Designing a minibinder against a Variovorax response regulator

The target is a response regulator receiver domain-containing protein from Variovorax: MAALSYSATGVRPDNDPLGRDKPMDRTLLPTTMTRIYLIEDNPLIATTLTDGLQEFSECDVIGTAATSTEAIDWLKANPGAWDAAVIDVFLAEGNGLTVAQYLKDNKSPAQRTVVLMNYATSEVREGALSAGVDAVFDKSLQLEAFYDFCAALNITPRR

The starting binder has 63 residues: QQQQQQQEAQQAAKKFKAADGSAEEDARMMEELKEKFKDDDEALEAILLVYMMKRIKRKRKKK

Backbone model:
């Protein structure tokens, strides 16, 4: 992913690298939005989550999948295109845990997996954590915590 | 049948999302939508999500 990122080059095109009258500290660069791949079979929910992720978390949903097969196909084709996958375990076709297990074996350590689902019982949470996901959130009880988790994936503060 | 009901739920959720109501009006509208779609778990899930997002947005706007 991005081997020659803006920060990796050390290029400071228009600012004094030593002064504070032009803020060229790496913390003052334009923020980069975390790229979310969203696996959710309800298109209204997918749209609503997309809007909330942008508004509350400053994350960009770069793709969606409605089935586990679509998700795995996309993830195989786009291994460096995303920063976090948001997975609903209960899909009309397929099982979101299959996607989580695929990612456990195939993602880079920098990539995150998050389950967001209704009825996240302790048994389901244990299954997701055993599949290597980084966090599990209940859509109705923990939606704000989910958005806060995703916002924290942006290591650069946003205004 | 199912496609038609999904379109009705999508339209209702879109309308609810766009409504610029108070917390009381949103709660009232949520109760109406819960009754209207009481037998459609997928519709209720989507509508509840919109309601929760409106609450988060309101909470965060007063800082």
């Amino acid at each position: 992913m991005a081997a020659l990122s803006y920060s990796a080059t050390g290029v400071r095109p228009d600012n004094d690298p030593l002064g504070r009258d032009k803020p060229m500290d790496r913390t003052l660069l334009p923020t980069t939005m975390t790229r979310i791949y969203l696996i959710e079979d309800n298109p209204l929910i997918a749209t609503t989550l997309t809007d909330g992720l942008q508004e509350f978390s400053e994350c960009d949903v770069i793709g969606t999948a409605a089935t586990s097969t679509e998700a795995i196909d996309w993830l195989k084709a786009n291994p460096g295109a995303w920063d976090a996958a948001v997975i609903d375990v209960f899909l009309a076709e397929g099982n979101g845990l299959t996607v989580a297990q695929y990612l456990k074996d195939n993602k880079s350590p920098a990539q995150r997996t998050v389950v967001l689902m209704n009825y996240a019982t302790s048994e389901v949470r244990e299954g997701a954590l055993s599949a290597g996901v980084d966090a599990v959130f209940d859509k109705s009880l923990q939606l704000e915590a989910f958005y806060d988790f995703c916002a924290a994936l942006n290591i650069t503060p946003r205004r | 049948q199912q496609q038609q009901q999904q379109q009705e739920a999508q339209q209702a959720a879109k309308k609810f999302k766009a409504a610029d109501g108070s917390a009381e009006e949103d709660a009232r509208m949520m109760e109406e939508l819960k009754e209207k779609f009481k037998d459609d778990d997928e519709a209720l899930e989507a509508i509840l999500l919109v309601y929760m997002m409106k609450r988060i947005k309101r909470k965060r706007k007063k800082k």

The site combines a hydrophobic stretch (target L44, I45, L49, F56 and L143) with charged residues, including target E55, K139, E144 and D148. Binder helix 3 makes most of the contacts, while helix 1 reaches target L44 and D51. All structures and effects on binding here are computed, not measured.

Each mutant is made from the parent, the best binder so far. Mutations are always in the binder, and the target's residues are marked as such.

Problem. On helix 3, E42 hydrogen-bonds through backbone to target N42, and V50 grazes target T48. What do E42H and V50G do?

Solution. Predicted binding is weaker. H42 keeps the bond and adds packing, so the contacts offer little explanation; glycine may destabilize the helix.

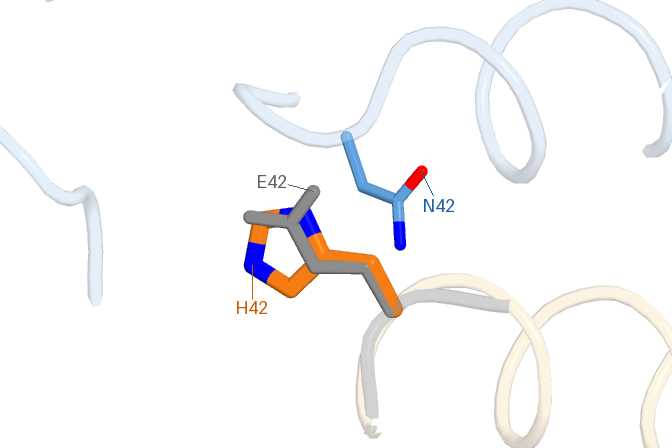
E42H beside target N42, with the old binder laid onto the new pose (old side chain gray, new orange, target blue). Each close-up shows one of several predicted models, with close polar atoms joined by dashes; the text counts only contacts that most of the models share.

Problem. E45 bonds with target N118 and K139, A46 rests against target L44 and I45, and R60 forms salt bridges with target E144 and D148. How do E45D, A46K and R60W fare?

Solution. They are expected to hurt badly, and the binder cannot be placed reliably. Lysine against hydrophobic residues and the loss of arginine's charge are both plausible causes.

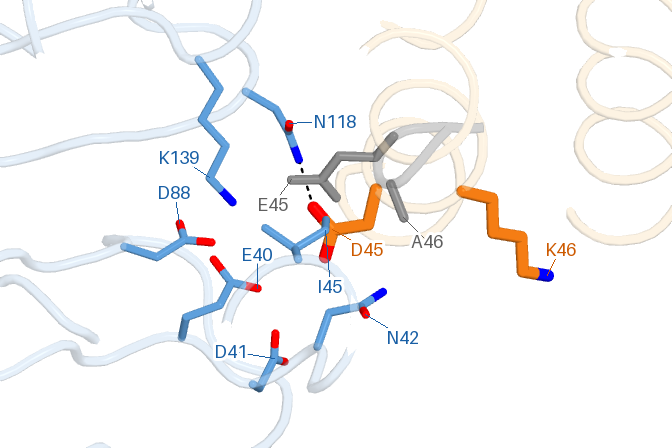
E45D and A46K near target I45, N118 and K139.

Problem. E45 and R60 hold those salt bridges, while I56 nestles among target F56, L143, E144 and Y147. What follows from E45K, I56N and R60V?

Solution. Predicted binding is far weaker, with no dependable arrangement. A reversed charge, a lost charge and a polar group at a hydrophobic contact could each contribute.

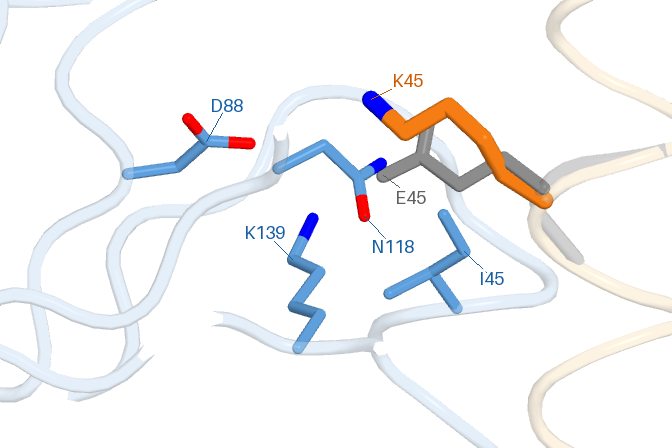
E45K, laid onto the earlier pose, near target D88, N118 and K139.

Problem. Q10, on helix 1, leans on target L44. Besides its salt bridges, R60 hydrogen-bonds to the backbone of target F56. What about Q10Y with R60I?

Solution. The pair is predicted to impair binding. Y10 still meets target L44, but I60 only packs against target F56, so arginine's missing polar bonds are the likely cost.

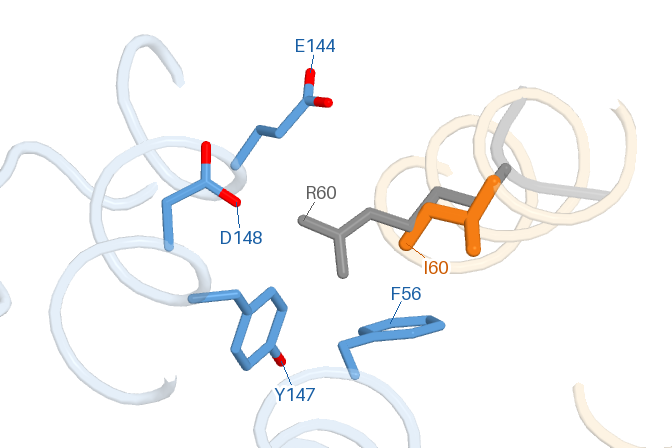
R60I with target F56, E144 and D148.

Problem. A13 on helix 1 touches target L44, and K59 on helix 3 pairs with target E144. Do A13G and K59R matter?

Solution. They are expected to hurt greatly. R59 keeps the salt bridge, but G13 makes no lasting contact and K17 loses its bridge to target D51. Glycine may loosen helix 1.

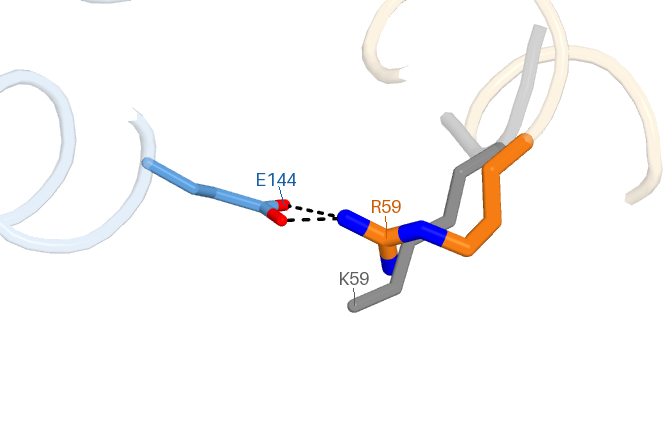
K59R beside target E144.

Problem. On helix 3, M53 lies against target T48, G52 and F56, while K57 pairs with target E55 and touches target F56. What comes of M53Q and K57R?

Solution. Predicted binding is stronger, and this mutant becomes the parent. Q53 packs against target F56 and Y147, hydrogen-bonding to the latter, and R57 keeps both partners. An amide may suit the tyrosine hydroxyl, though either mutation could supply the gain.

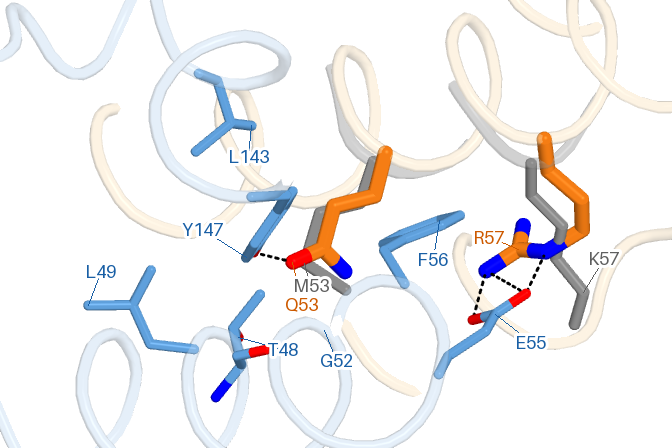
M53Q and K57R with target E55, F56 and Y147.

Problem. A9 on helix 1 skims target L44, E42 bonds to target N42, and V50 brushes target T48. How do A9H, E42D and V50K fare?

Solution. They are predicted to impair binding severely, leaving the binder's placement uncertain. The bulkier H9 or K50 may crowd the interface.

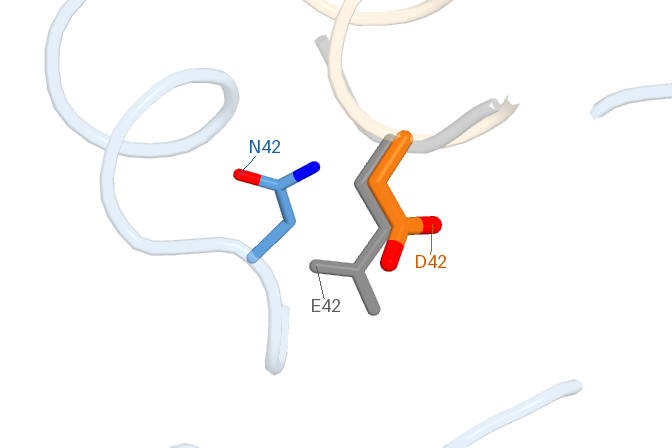
E42D, laid onto the earlier pose, beside target N42.

Problem. E45 forms a salt bridge with target K139, and R57 with target E55. What do E45V and R57Y do?

Solution. Predicted binding is much weaker. V45 contacts target I45 and N118, and Y57 target F56, but this packing probably cannot repay the lost salt bridges. K17 also leaves target D51.

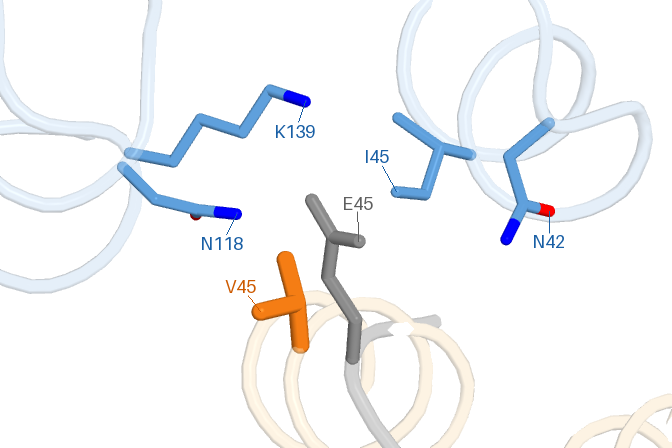
E45V among target I45, N118 and K139.

Problem. Q10 touches target L44, E45 bonds with target N118 and K139, and Q53 with target Y147. What happens with Q10E, E45I and Q53G?

Solution. Predicted binding is about the same, so the parent stays. E10 keeps its contact, I45 packs against target I45 and N118, G53 only grazes target F56, and neighbouring contacts shift. Isoleucine's packing and relief from repulsion by target D88 may offset the lost bonds.

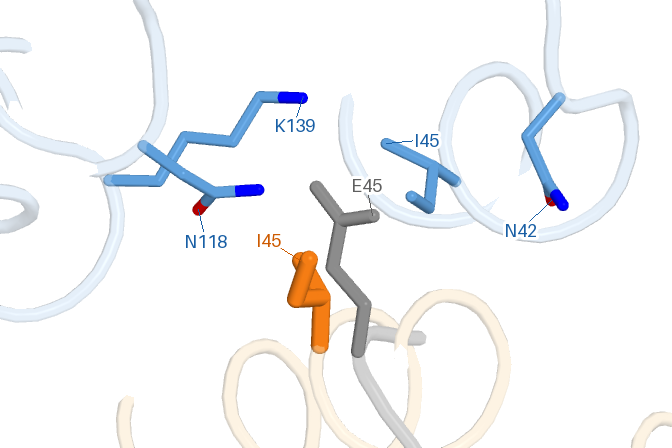
E45I among target I45, N118 and K139.

Problem. M29 on helix 2 has no lasting target contact, M52 on helix 3 skims target S140 and L143, and R57 pairs with target E55. What about M29R, M52L and R57K?

Solution. This mutant is expected to hurt binding badly. No trustworthy complex emerges, so contacts cannot explain the loss.

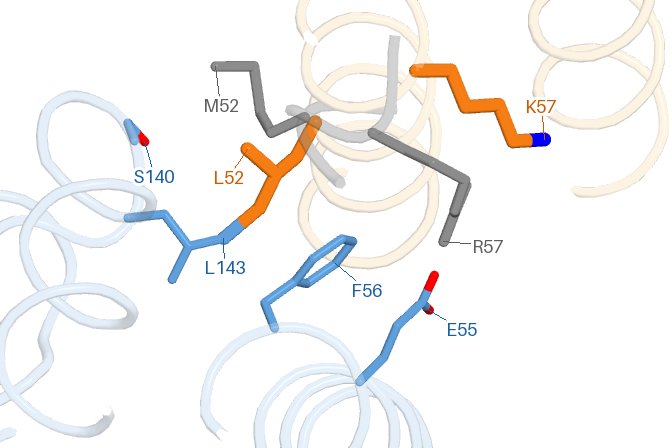
M52L and R57K with target E55, F56, S140 and L143.

Problem. E42 bonds to target N42, E45 to target N118 and K139, and R60 to target F56, E144 and D148. What follows from E42A, E45G and R60I?

Solution. Predicted binding weakens. A42 retains the backbone bond, G45 scarcely reaches target I45, and I60 rests on target F56. The missing salt bridges probably matter.

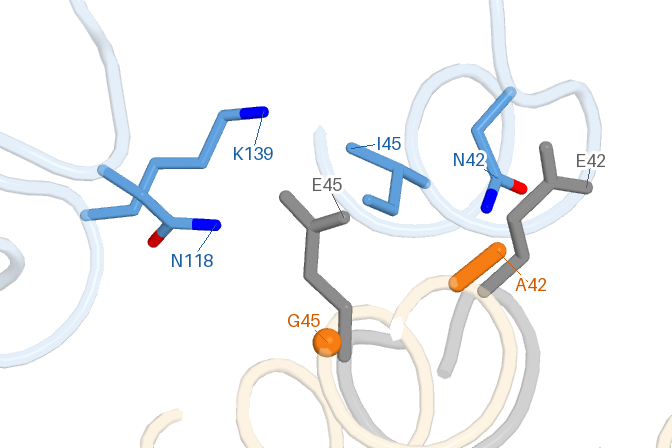
E45G and E42A near target N42, I45 and K139.

Problem. V50 lightly touches target T48, as M52 does target S140 and L143. What do V50A and M52L do?

Solution. They are predicted to impair binding greatly, and no convincing placement is found. Such light contacts do not explain this; the original residues may support the binder's own fold.

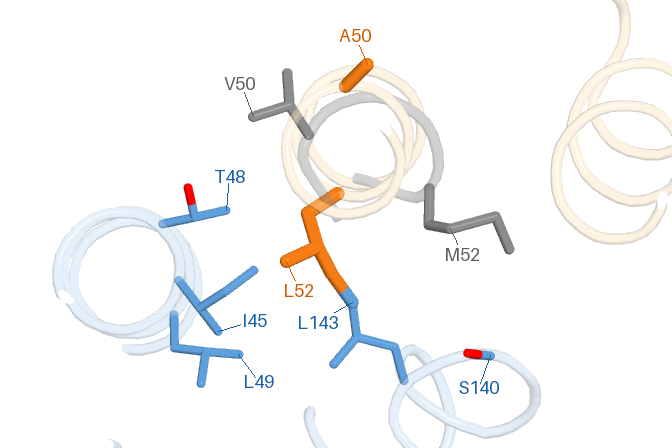
M52L and V50A near target T48, S140 and L143.

Problem. Along helix 3, E42 bonds to target N42, A46 meets target L44 and I45, and L48 brushes target S140. How do E42K, A46L and L48H fare?

Solution. They are expected to help, and all pass into the new parent. H48 packs against target S140 and L46 keeps alanine's partners, although K42 only grazes target N42. Leucine may fill the hydrophobic patch better, and lysine may suit nearby target E40 and D41, but the effects cannot be separated.

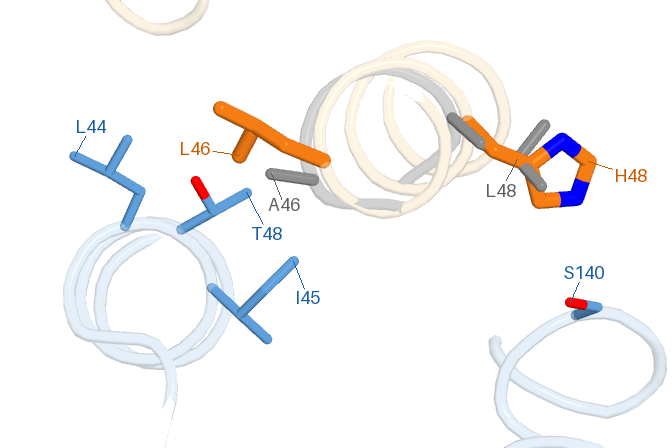
A46L and L48H with target L44, I45 and S140.

Problem. In this parent, Q6 on helix 1 touches target L44, Q53 bonds to target Y147, and R57 pairs with target E55. What comes of Q6V, Q53S and R57N?

Solution. Predicted binding is far weaker. V6 loses contact, S53 makes only glancing ones, and N57 touches target F56 without a salt bridge. The losses probably add up.

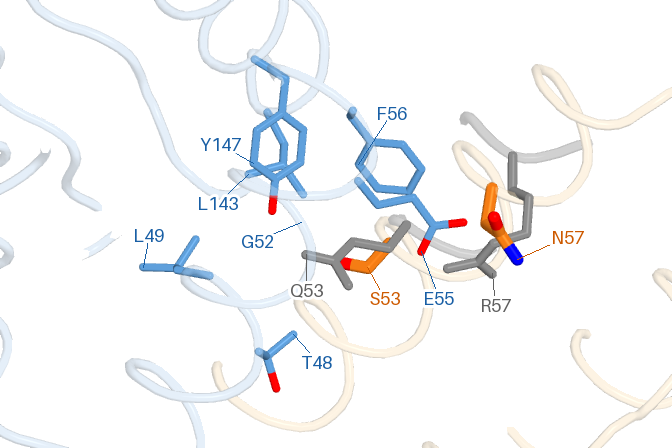
Q53S and R57N with target E55, F56 and Y147.

Problem. On helix 1, Q5, A9 and A13 now have no lasting target contact. Do Q5H, A9L and A13I matter?

Solution. They are predicted to improve binding and are carried forward. Of these, only L9 reaches the target, at its L44. Elsewhere, K17 trades its bridge with target D51 for a hydrogen bond to target T48, and K42 gains bridges to target E40 and D41. Added hydrophobic cover and a shifted fit may both contribute.

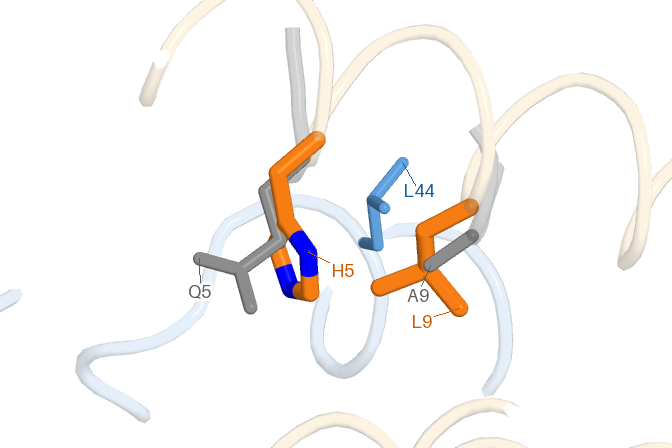
A9L and Q5H with target L44.

Problem. Q10 lies against target L44, while K61 on helix 3 has no stable target partner. What about Q10A and K61Q?

Solution. Predicted binding hardly changes, and the parent stays. A10 still touches target L44 and Q61 remains free, suggesting that neither original side chain is essential.

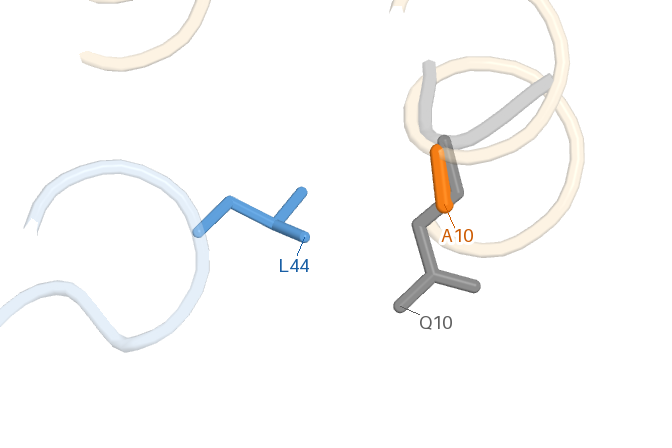
Q10A beside target L44.

Problem. E31 on helix 2 makes no steady contact, M52 skims target S140 and L143, and K59 pairs with target E144. What do E31R, M52L and K59R do?

Solution. They are expected neither to help nor to hurt, and are not kept. L52 packs more fully and R59 retains the bridge, but H48 loses a hydrogen bond to the backbone of target S140. M52L and K59R seem tolerable here, so their earlier companions or parents may explain those losses.

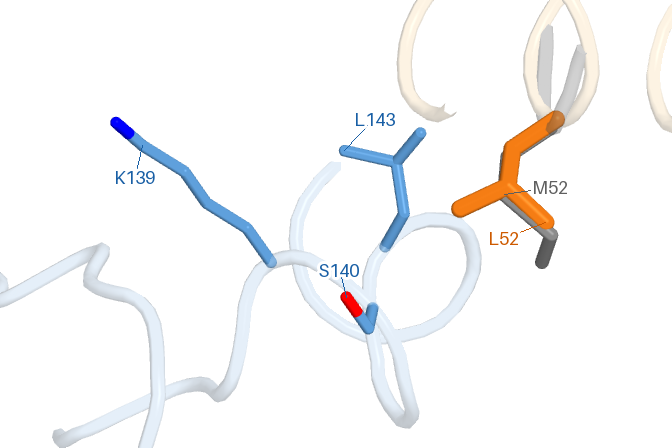
M52L with target K139, S140 and L143.

The best design carries Q5H, A9L, A13I, E42K, A46L, L48H, M53Q and K57R, and its predicted binding is far stronger than the starting binder's: QQQQHQQELQQAIKKFKAADGSAEEDARMMEELKEKFKDDDKALELIHLVYMQKRIRRKRKKK

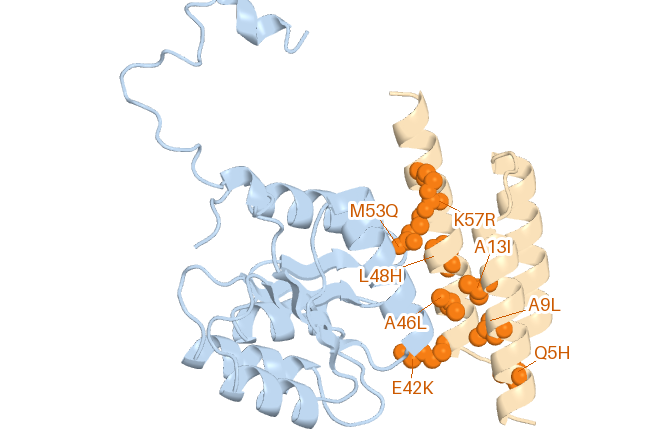
The final complex, with the target pale blue, the binder pale orange and side chains that differ from the start as orange spheres.

What, then, does this target want? The predictions favor a helix 3 with a hydrophobic middle: L46 on target L44 and I45, binder L49 on target T48, L49 and L143, and I56 on target F56, L143 and Y147. L9 adds cover from helix 1, while polar H48 and Q53 hydrogen-bond to target S140 and Y147.

They also favor complementary charges at both ends: K42 facing target E40 and D41, E45 facing target K139, and R57, K59 and R60 facing target E55, E144 and D148. E45 and Q53 appear replaceable in at least one combination.

Every mutant that removes the positive charge at 57 or 60, or replaces V50, has weaker predicted binding, and glycine at 13 and lysine at 46 also look risky. Because the mutations always come in groups, these preferences remain inferences.